# An antibody Fv against a Campylobacter colicin immunity domain

The binder covers a mostly helical surface of a colicin immunity domain-containing protein from Campylobacter. Aromatic and aliphatic side chains lie beside a cluster of glutamates, with loops along the edges.

Target sequence: MMILLNTINGSSFVIYNNFLTLMKDFANDKIDASTYQTQFFKLLHKNDGFFNNYYDVMQSLFYDVEEYCPIKELRNAGEIDEIALKNSTINTLNQIKP

Starting Fv, heavy and light chains: VH: EVQLQQSGAELVKPGASVKLSCKASGYTYKYYLMHWVKQRPGRGLEWIGRINTFFGRAKYNLKFKSKATLTVDKPSSTAYMQLSSLTSEDSAVYYCARFDFDDDGPLHYWGQGTTLTVSS VL: QAVVTQESALTTSPGETVTLTCRSSTGAVTNSYDLNWVQEKPRHLFTGLIGGTSNRAPGVPARFSGSLIGNKAALTITGAQTEDEAIYFCALNVSLYSVFGGGTKLTVL

Predicted structure:
């Protein structure tokens, strides 16, 4: 009975709009990159149906969010800063708008 | 409850490779990180790397990038770490630890450890 | 690069309050870092206690609390018990990487 609660609350359209809101908030500087990264993966973790429905549309953004490192001294080659993450987020928003 | 079951102790010769496993069981979400950690006496804990269990993408501590290879098998919920070109410096206890993206406890679940002994 | 520093050992008594600290060489510990506290008991029994700097993991006793004090992360045990004798590791999580401190051996006499 209770097994389905996350699935019911995680409808694909609601989850997609939650990601859009999060992306817009970051793009408009309402949240910082560390908050964006944390909340992005919390949404993804809770809503595994999202993987099945939107994987191809958002794959490169998922990777860029993983590649973000806020501390320069810990940042490896290929990892990105807040500016690159914001550009990736804006570019993704532009690709998925009708 | 999530439990992590690691493979048994290994005794291997220098120059060989070994593949350690970590099987997750219990009710779980598909998207989480599996971390691998090395413990030697008096050396504390060393983070080896982590793998995204859904995408299969791994990130490594640069110290271990040429030593360790992380993979996952999603159907069996099993993460693997292969250690290559073994030397006595690789003798240690190796742990897997699960990182969930929630507020309550990233790295909450740890495996029991696998002892690796590299001996000529 | 990043070094996470902890007290090597602390001694307390049952019923006392004890605070363990964790400092990063990359600067002041802030809410932008995800700090974890992990307990190691004998026979390599590892348990995550605190994540997100202050969030207690499920089943962890309420006497354990995490906080920021000045430039450091802190694990406070309010009313220490003999079973709290263990090694406590701080882990700094940055962009899904982890850096462990050297561990603090807590003795409860």
């Amino acid at each position: 009975m209770m097994i389905l609660l996350n699935t019911i609350n995680g409808s694909s359209f609601v989850i997609y709009n939650n990601f859009l809101t999060l992306m817009k908030d970051f793009a408009n500087d309402k949240i910082d990159a560390s908050t964006y990264q944390t909340q992005f993966f919390k949404l993804l973790h809770k809503n595994d149906g999202f993987f099945n429905n939107y994987y191809d549309v958002m794959q490169s953004l998922f990777y860029d969010v993983e590649e973000y490192c806020p501390i320069k001294e810990l940042r490896n080659a290929g990892e990105i800063d807040e500016i690159a993450l914001k550009n990736s987020t804006i570019n993704t928003l532009n690709q998925i708008k009708p | 409850e999530v439990q992590l079951q690691q493979s048994g102790a290994e005794l291997v010769k220098p120059g060989a490779s070994v593949k350690l496993s970590c099987k997750a069981s219990g009710y779980t979400y598909k998207y989480y990180l599996m971390h691998w950690v090395k413990q030697r006496p008096g050396r504390g804990l060393e983070w080896i790397g982590r793998i995204n269990t859904f995408f299969g993408r791994a990130k490594y501590n640069l110290k271990f990038k040429s030593k360790a290879t992380l993979t996952v098998d999603k159907p069996s919920s099993t993460a693997y770490m292969q250690l290559s070109s073994l030397t006595s410096e690789d003798s240690a206890v190796y742990y897997c630890a699960r990182f969930d993206f929630d507020d309550d406890g990233p790295l909450h679940y740890w495996g029991q450890g696998t002892t690796l002994t590299v001996s000529s | 690069q990043a070094v996470v520093t902890q007290e090597s050992a602390l001694t307390t008594s049952p019923g006392e309050t004890v605070t363990l600290t964790c400092r990063s060489s990359t600067g002041a510990v802030t809410n932008s870092y995800d700090l974890n506290w992990v307990q190691e008991k004998p026979r390599h029994l590892f348990t995550g206690l605190i994540g997100g700097t202050s969030n207690r993991a499920p089943g962890v006793p309420a006497r354990f609390s995490g906080s920021l004090i000045g430039n450091k992360a802190a694990l406070t045990i309010t009313g220490a018990q003999t079973e709290d004798e263990a090694i406590y590791f701080c882990a700094l999580n940055v962009s899904l990487y982890s850096v462990f401190g050297g561990g603090t051996k807590l003795t409860v006499l």

Numbering is sequential along each chain, not by an antibody scheme. All structures and outcomes here are computer predictions, with no assay behind them. Each round is compared with the parent sequence, the best design so far.

## The heavy chain near target F41 and H45

Round 1 makes heavy-chain D100N in CDR-H3, where the aspartate has no steady target contact. Predicted binding is about the same, and the parent sequence stays. The asparagine only grazes target H45, so the charge here probably matters little.

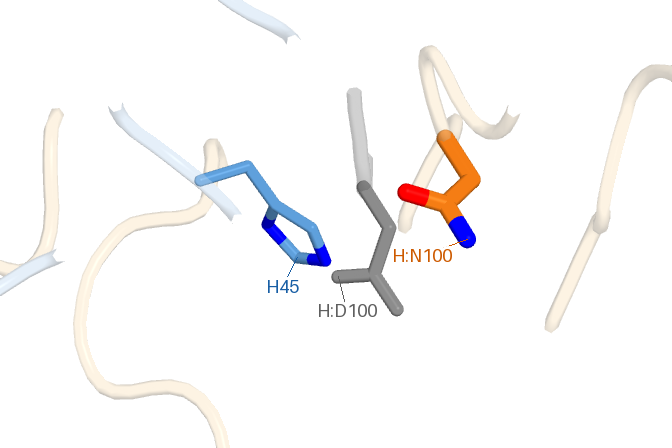
Heavy-chain D100N beside target H45, with the old side chain gray, the new one orange and target residues blue. Each close-up shows one of several predicted models, with close polar atoms joined by dashes; a bond that most other predictions lack is treated as absent in the text.

Round 2 makes heavy-chain L33F in CDR-H1, replacing a leucine that just reaches target E66. The variant is predicted to bind more tightly and becomes the parent sequence. The phenylalanine packs against target F41 and E66, although heavy-chain K59 loses its salt bridge to target E79. The larger ring likely fills space that leucine leaves open.

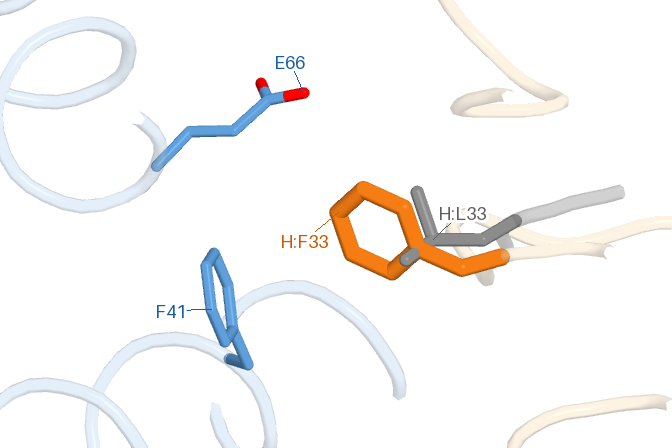
Heavy-chain L33F with target F41 and E66.

Round 3 combines heavy-chain Y31R, F55L and K59F with light-chain Y97L. In the parent sequence, heavy-chain Y31 contacts target F41, L44 and H45, heavy-chain F55 rests on target F51, Y55 and Y63, and heavy-chain K59 pairs with target E67. Light-chain Y97 brushes target L74 and N76. This combination is predicted to bind far more weakly and is dropped. No reliable pose emerges. Losing aromatic packing and a salt bridge together is a plausible cause, but no single mutation can be blamed.

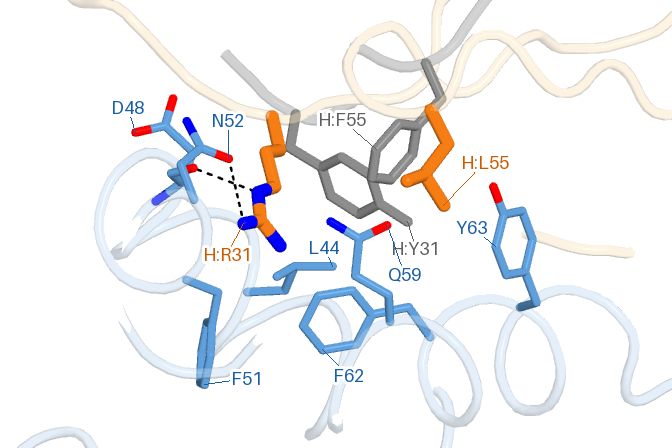
Heavy-chain Y31R and F55L with target L44, D48, F51, N52, Q59, F62 and Y63.

## CDR-L3 and the heavy-chain aromatics

In round 4, light-chain S95H replaces a CDR-L3 serine that hydrogen-bonds to target Q37 and the Y68 backbone and packs on C69. Predicted binding hardly moves, so the mutation is not kept. Histidine packs against target Q37, heavy-chain K59 regains target E79, and light-chain T26 meets target E73. These gains may offset the lost hydrogen bonds.

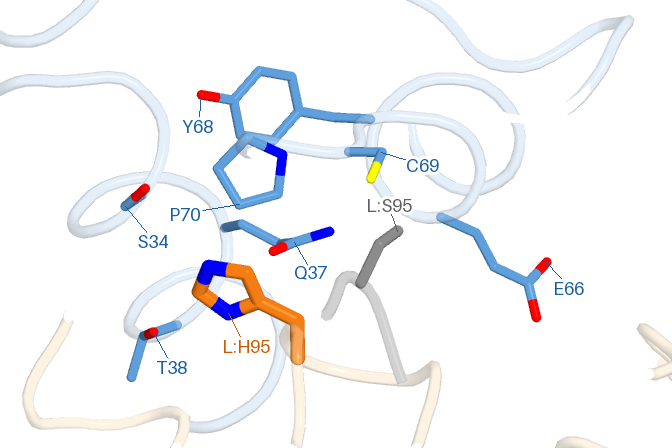
Light-chain S95H with target S34, Q37, T38, E66, Y68, C69 and P70.

Round 5 tries heavy-chain Y29S, at a CDR-H1 tyrosine that only skims target D48. Tighter binding is predicted, and this becomes the parent sequence. Serine sits against target H45 and hydrogen-bonds to its backbone. A small polar residue probably lets the loop approach more closely.

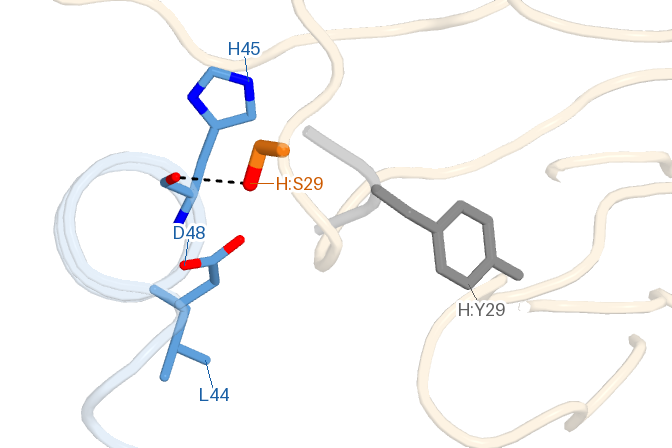
Heavy-chain Y29S with target L44, H45 and D48, the old binder laid onto the new pose.

Round 6 makes heavy-chain Y31F, where the tyrosine packs on target F41, L44, H45 and F51. The variant is predicted to bind about as tightly, and the parent sequence stands. Phenylalanine keeps all these contacts except target F51, suggesting that the ring does most of the work.

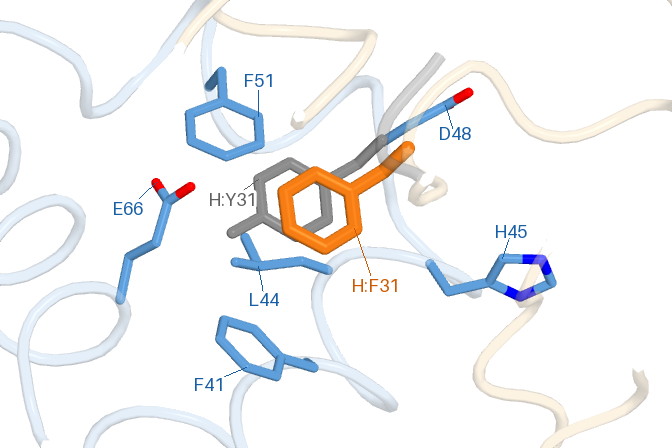
Heavy-chain Y31F with target F41, L44, H45, D48, F51 and E66.

Round 7 pairs heavy-chain F55S with light-chain Y97I. The CDR-H2 phenylalanine lies against target F51, Y55, F62 and Y63, while the CDR-L3 tyrosine hydrogen-bonds to target N76 and E79. The pair is predicted to bind more weakly and is set aside. Serine scarcely reaches target Y63 and E66, and isoleucine packs on target L74 without hydrogen bonds. Either the vacated aromatic patch or the lost polar contacts could be responsible.

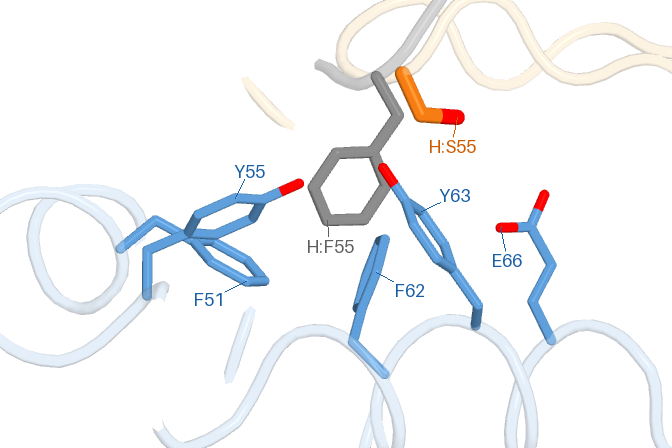
Heavy-chain F55S with target F51, Y55, F62, Y63 and E66.

## The CDR3 loops and the target's acidic edge

Round 8 brings heavy-chain F99S and F101G together with light-chain S95G and Y97R. Heavy-chain F99 has no steady target contact, whereas heavy-chain F101 packs on target T38, F41 and K42. Light-chain S95 contacts target Y68 and C69, and light-chain Y97 bonds to target N76 and E79. The result is predicted to bind more tightly, and all four mutations carry forward.

Light-chain R97 forms a salt bridge with target E79 and a hydrogen bond to the L74 backbone, while the other new residues touch little or nothing. CDR-H2 gains packing on target L44, Q59 and F62, though heavy-chain S29 and K30 lose contacts. Charge pairing and reduced bulk may both help the Fv settle, but their shares cannot be separated.

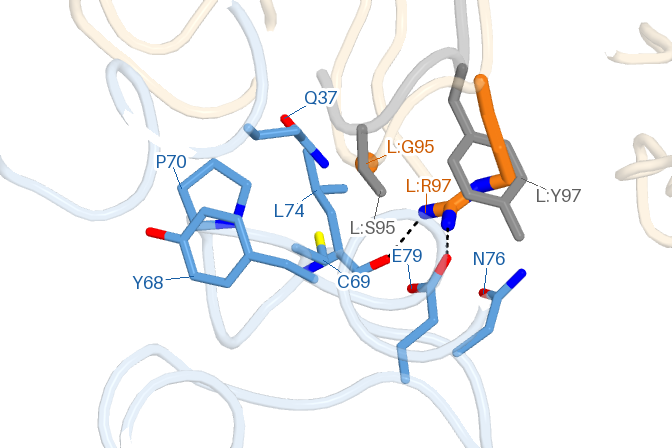
Light-chain S95G and Y97R with target Q37, Y68, C69, P70, L74, N76 and E79.

Round 9 makes light-chain L96S, at a leucine packed against target Q37, F41 and E66. Predicted binding is essentially unchanged, and the parent sequence keeps its leucine. Serine hydrogen-bonds to the target E66 backbone, apparently an even trade for the packing.

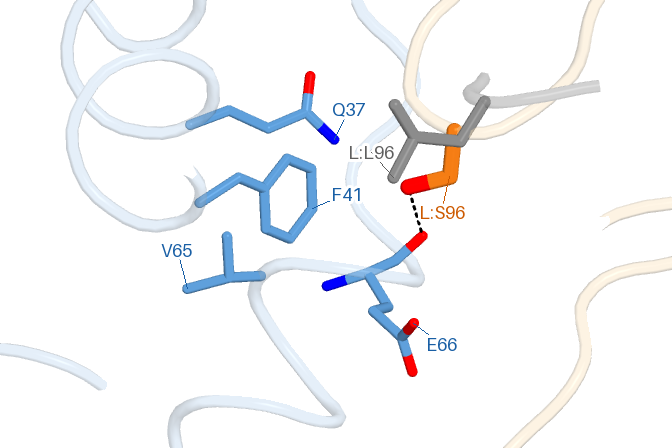
Light-chain L96S with target Q37, F41, V65 and E66.

Round 10 makes heavy-chain F33L and light-chain R97Y, restoring two starting residues. The phenylalanine currently packs on target F41 and H45, and the arginine holds target E79 and the L74 backbone. Far weaker binding is predicted, so neither is kept. Leucine makes no steady contact, and tyrosine merely packs on target E79. The lost ring agrees with round 2, and the lost salt bridge may add to the cost.

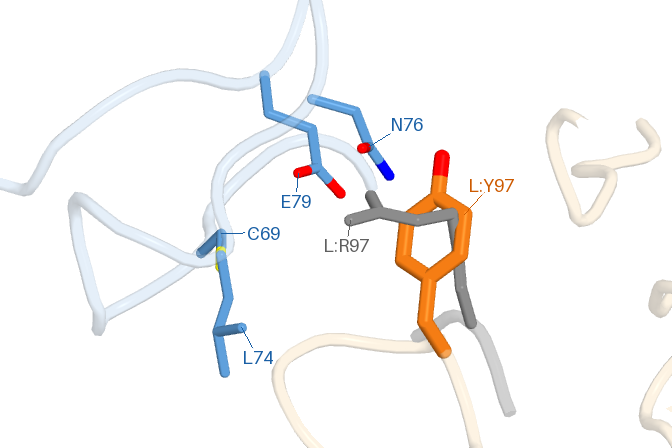
Light-chain R97Y with target C69, L74, N76 and E79.

## The central hydrophobic patch and its rim

Round 11 tests heavy-chain Y32H, at a CDR-H1 tyrosine in faint contact with target H45. The variant is predicted to bind more weakly and is dropped. Histidine makes the same faint contact, while heavy-chain F54 loses target L44 and heavy-chain Y31 gains contacts. These shifts do not clearly explain the result; the tyrosine may support the loop's shape.

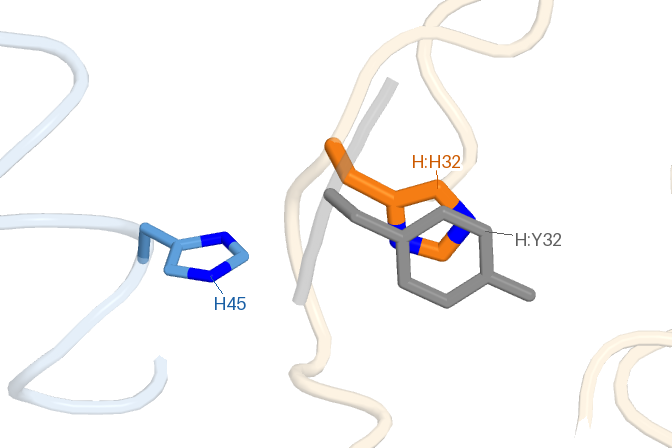
Heavy-chain Y32H with target H45.

Round 12 combines heavy-chain F55K and light-chain L96R. The phenylalanine contacts target L44, F51, Y55, Q59 and F62, and the leucine contacts target Q37, F41 and E66. Binding is predicted to be far weaker, and the parent sequence stays. The complex has no dependable pose. Both mutations put charge against partly hydrophobic surfaces, where burying it is likely costly.

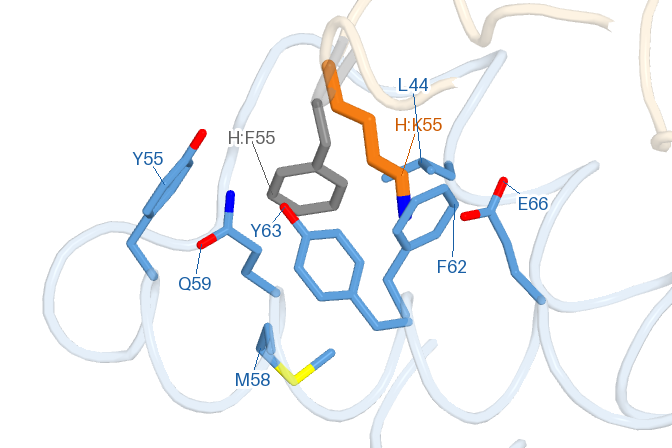
Heavy-chain F55K with target L44, Y55, M58, Q59, F62, Y63 and E66, the variant laid onto the earlier design's pose.

Round 13 makes heavy-chain F54I and R57Y with light-chain L96H and R97Q. Heavy-chain F54 packs on target L44 and F51, and heavy-chain R57 contacts target Y63 and forms salt bridges with E66 and E67. Light-chain L96 and R97 engage target Q37, F41, E66, L74 and E79 between them. This set is predicted to bind far more weakly and is discarded. Its placement on the target is uncertain. Removing two arginines from an acidic face while altering packing may be too much at once, but none is isolated.

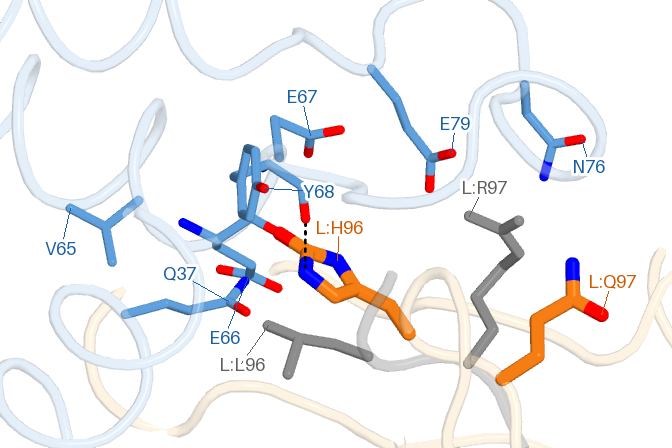
Light-chain L96H and R97Q with target Q37, V65, E66, E67, Y68, N76 and E79.

Round 14 makes heavy-chain F54W, enlarging the ring that rests on target L44 and F51. Predicted binding stays level, and the mutation is not adopted. Tryptophan packs on target L44, H45 and F62, and heavy-chain D102 gains a salt bridge to target K46. The site seems to accommodate a larger ring without rewarding it.

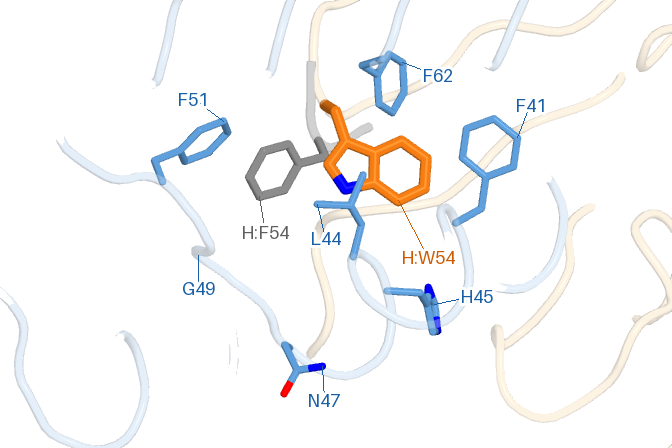
Heavy-chain F54W with target F41, L44, H45, N47, G49, F51 and F62.

Round 15 combines heavy-chain Y31F and light-chain L96S. The tyrosine now packs only on target H45, and the leucine on target Q37, F41 and E66. Together they are predicted to bind more tightly, giving a new parent sequence.

Heavy-chain F31 packs on target F41, L44, H45 and F62, and its backbone hydrogen-bonds to H45. Light-chain S96 bonds to target Q37 and the E66 backbone. Heavy-chain S29 and K30 engage target D48, while CDR-H2 gives up some packing. Each mutation alone made little difference, heavy-chain Y31F in an earlier parent sequence, so they may cooperate to seat the ring more deeply.

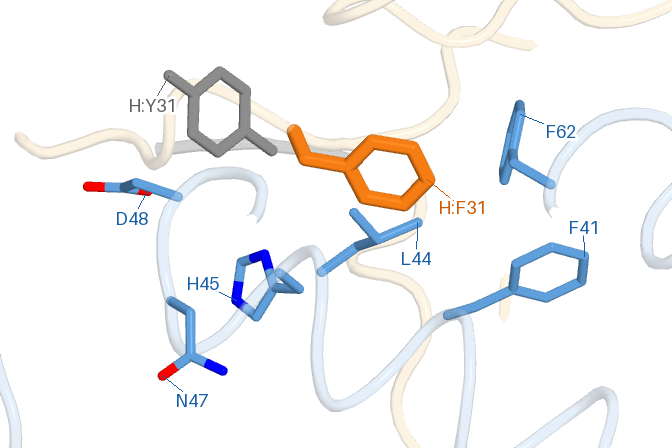
Heavy-chain Y31F with target F41, L44, H45, N47, D48 and F62.

Round 16 makes heavy-chain R57Y and light-chain N31T. The arginine packs on target Y63 and pairs with E66 and E67; the CDR-L1 asparagine has no steady contact. The variant is predicted to bind about equally well, and the parent sequence stays. Tyrosine packs on target F62, Y63, E66 and E67 and hydrogen-bonds to E67, while threonine remains out of contact. Heavy-chain R50 picks up a salt bridge to target E66, perhaps compensating for the missing arginine.

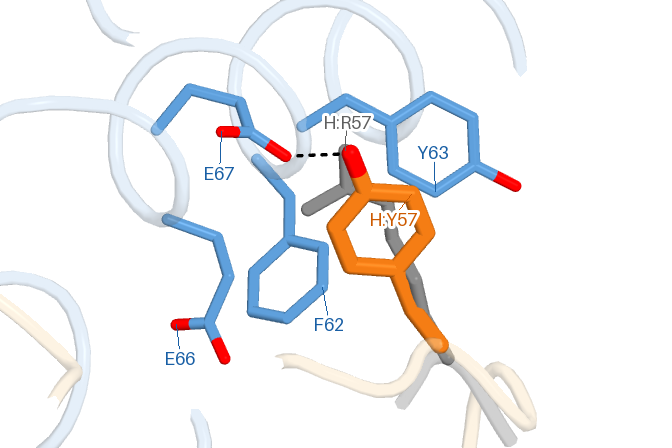
Heavy-chain R57Y with target F62, Y63, E66 and E67.

## The whole interface

The best design comes from round 15. It carries heavy-chain Y29S, Y31F, L33F, F99S and F101G, and light-chain S95G, L96S and Y97R. It is predicted to bind far more tightly than the starting Fv, with a confidently modelled interface.

Final sequence: VH: EVQLQQSGAELVKPGASVKLSCKASGYTSKFYFMHWVKQRPGRGLEWIGRINTFFGRAKYNLKFKSKATLTVDKPSSTAYMQLSSLTSEDSAVYYCARSDGDDDGPLHYWGQGTTLTVSS VL: QAVVTQESALTTSPGETVTLTCRSSTGAVTNSYDLNWVQEKPRHLFTGLIGGTSNRAPGVPARFSGSLIGNKAALTITGAQTEDEAIYFCALNVGSRSVFGGGTKLTVL

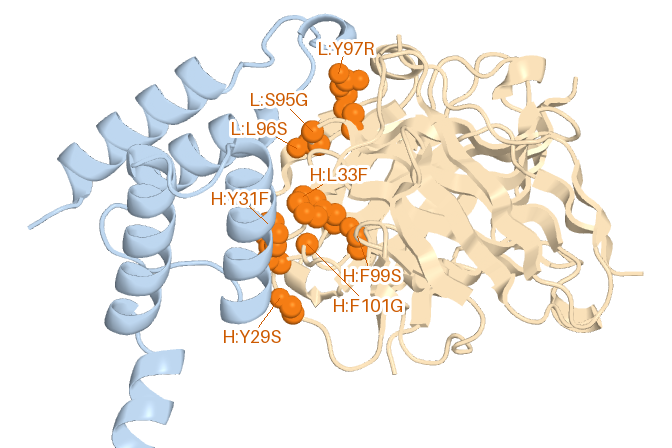
The final complex, with the target pale blue, the binder pale orange and side chains that differ from the start as orange spheres.

The predictions favor aromatic rings over the target's hydrophobic center: heavy-chain F31 and F33 at target F41, and heavy-chain F55 among target Y55, F62 and Y63. Positive charge suits the glutamates, with light-chain R97 at target E79 and heavy-chain R57 and K59 at target E66 and E67, although tyrosine is tolerated at heavy-chain 57. Small polar residues fit the rim: heavy-chain S29 at target H45 and D48, and light-chain S96 at target Q37 when paired with heavy-chain F31.

The predictions disfavor combinations that shrink heavy-chain F33 or F55, put charge into the hydrophobic patch, or remove light-chain R97. They also favor keeping heavy-chain Y32, despite how little of the target it touches.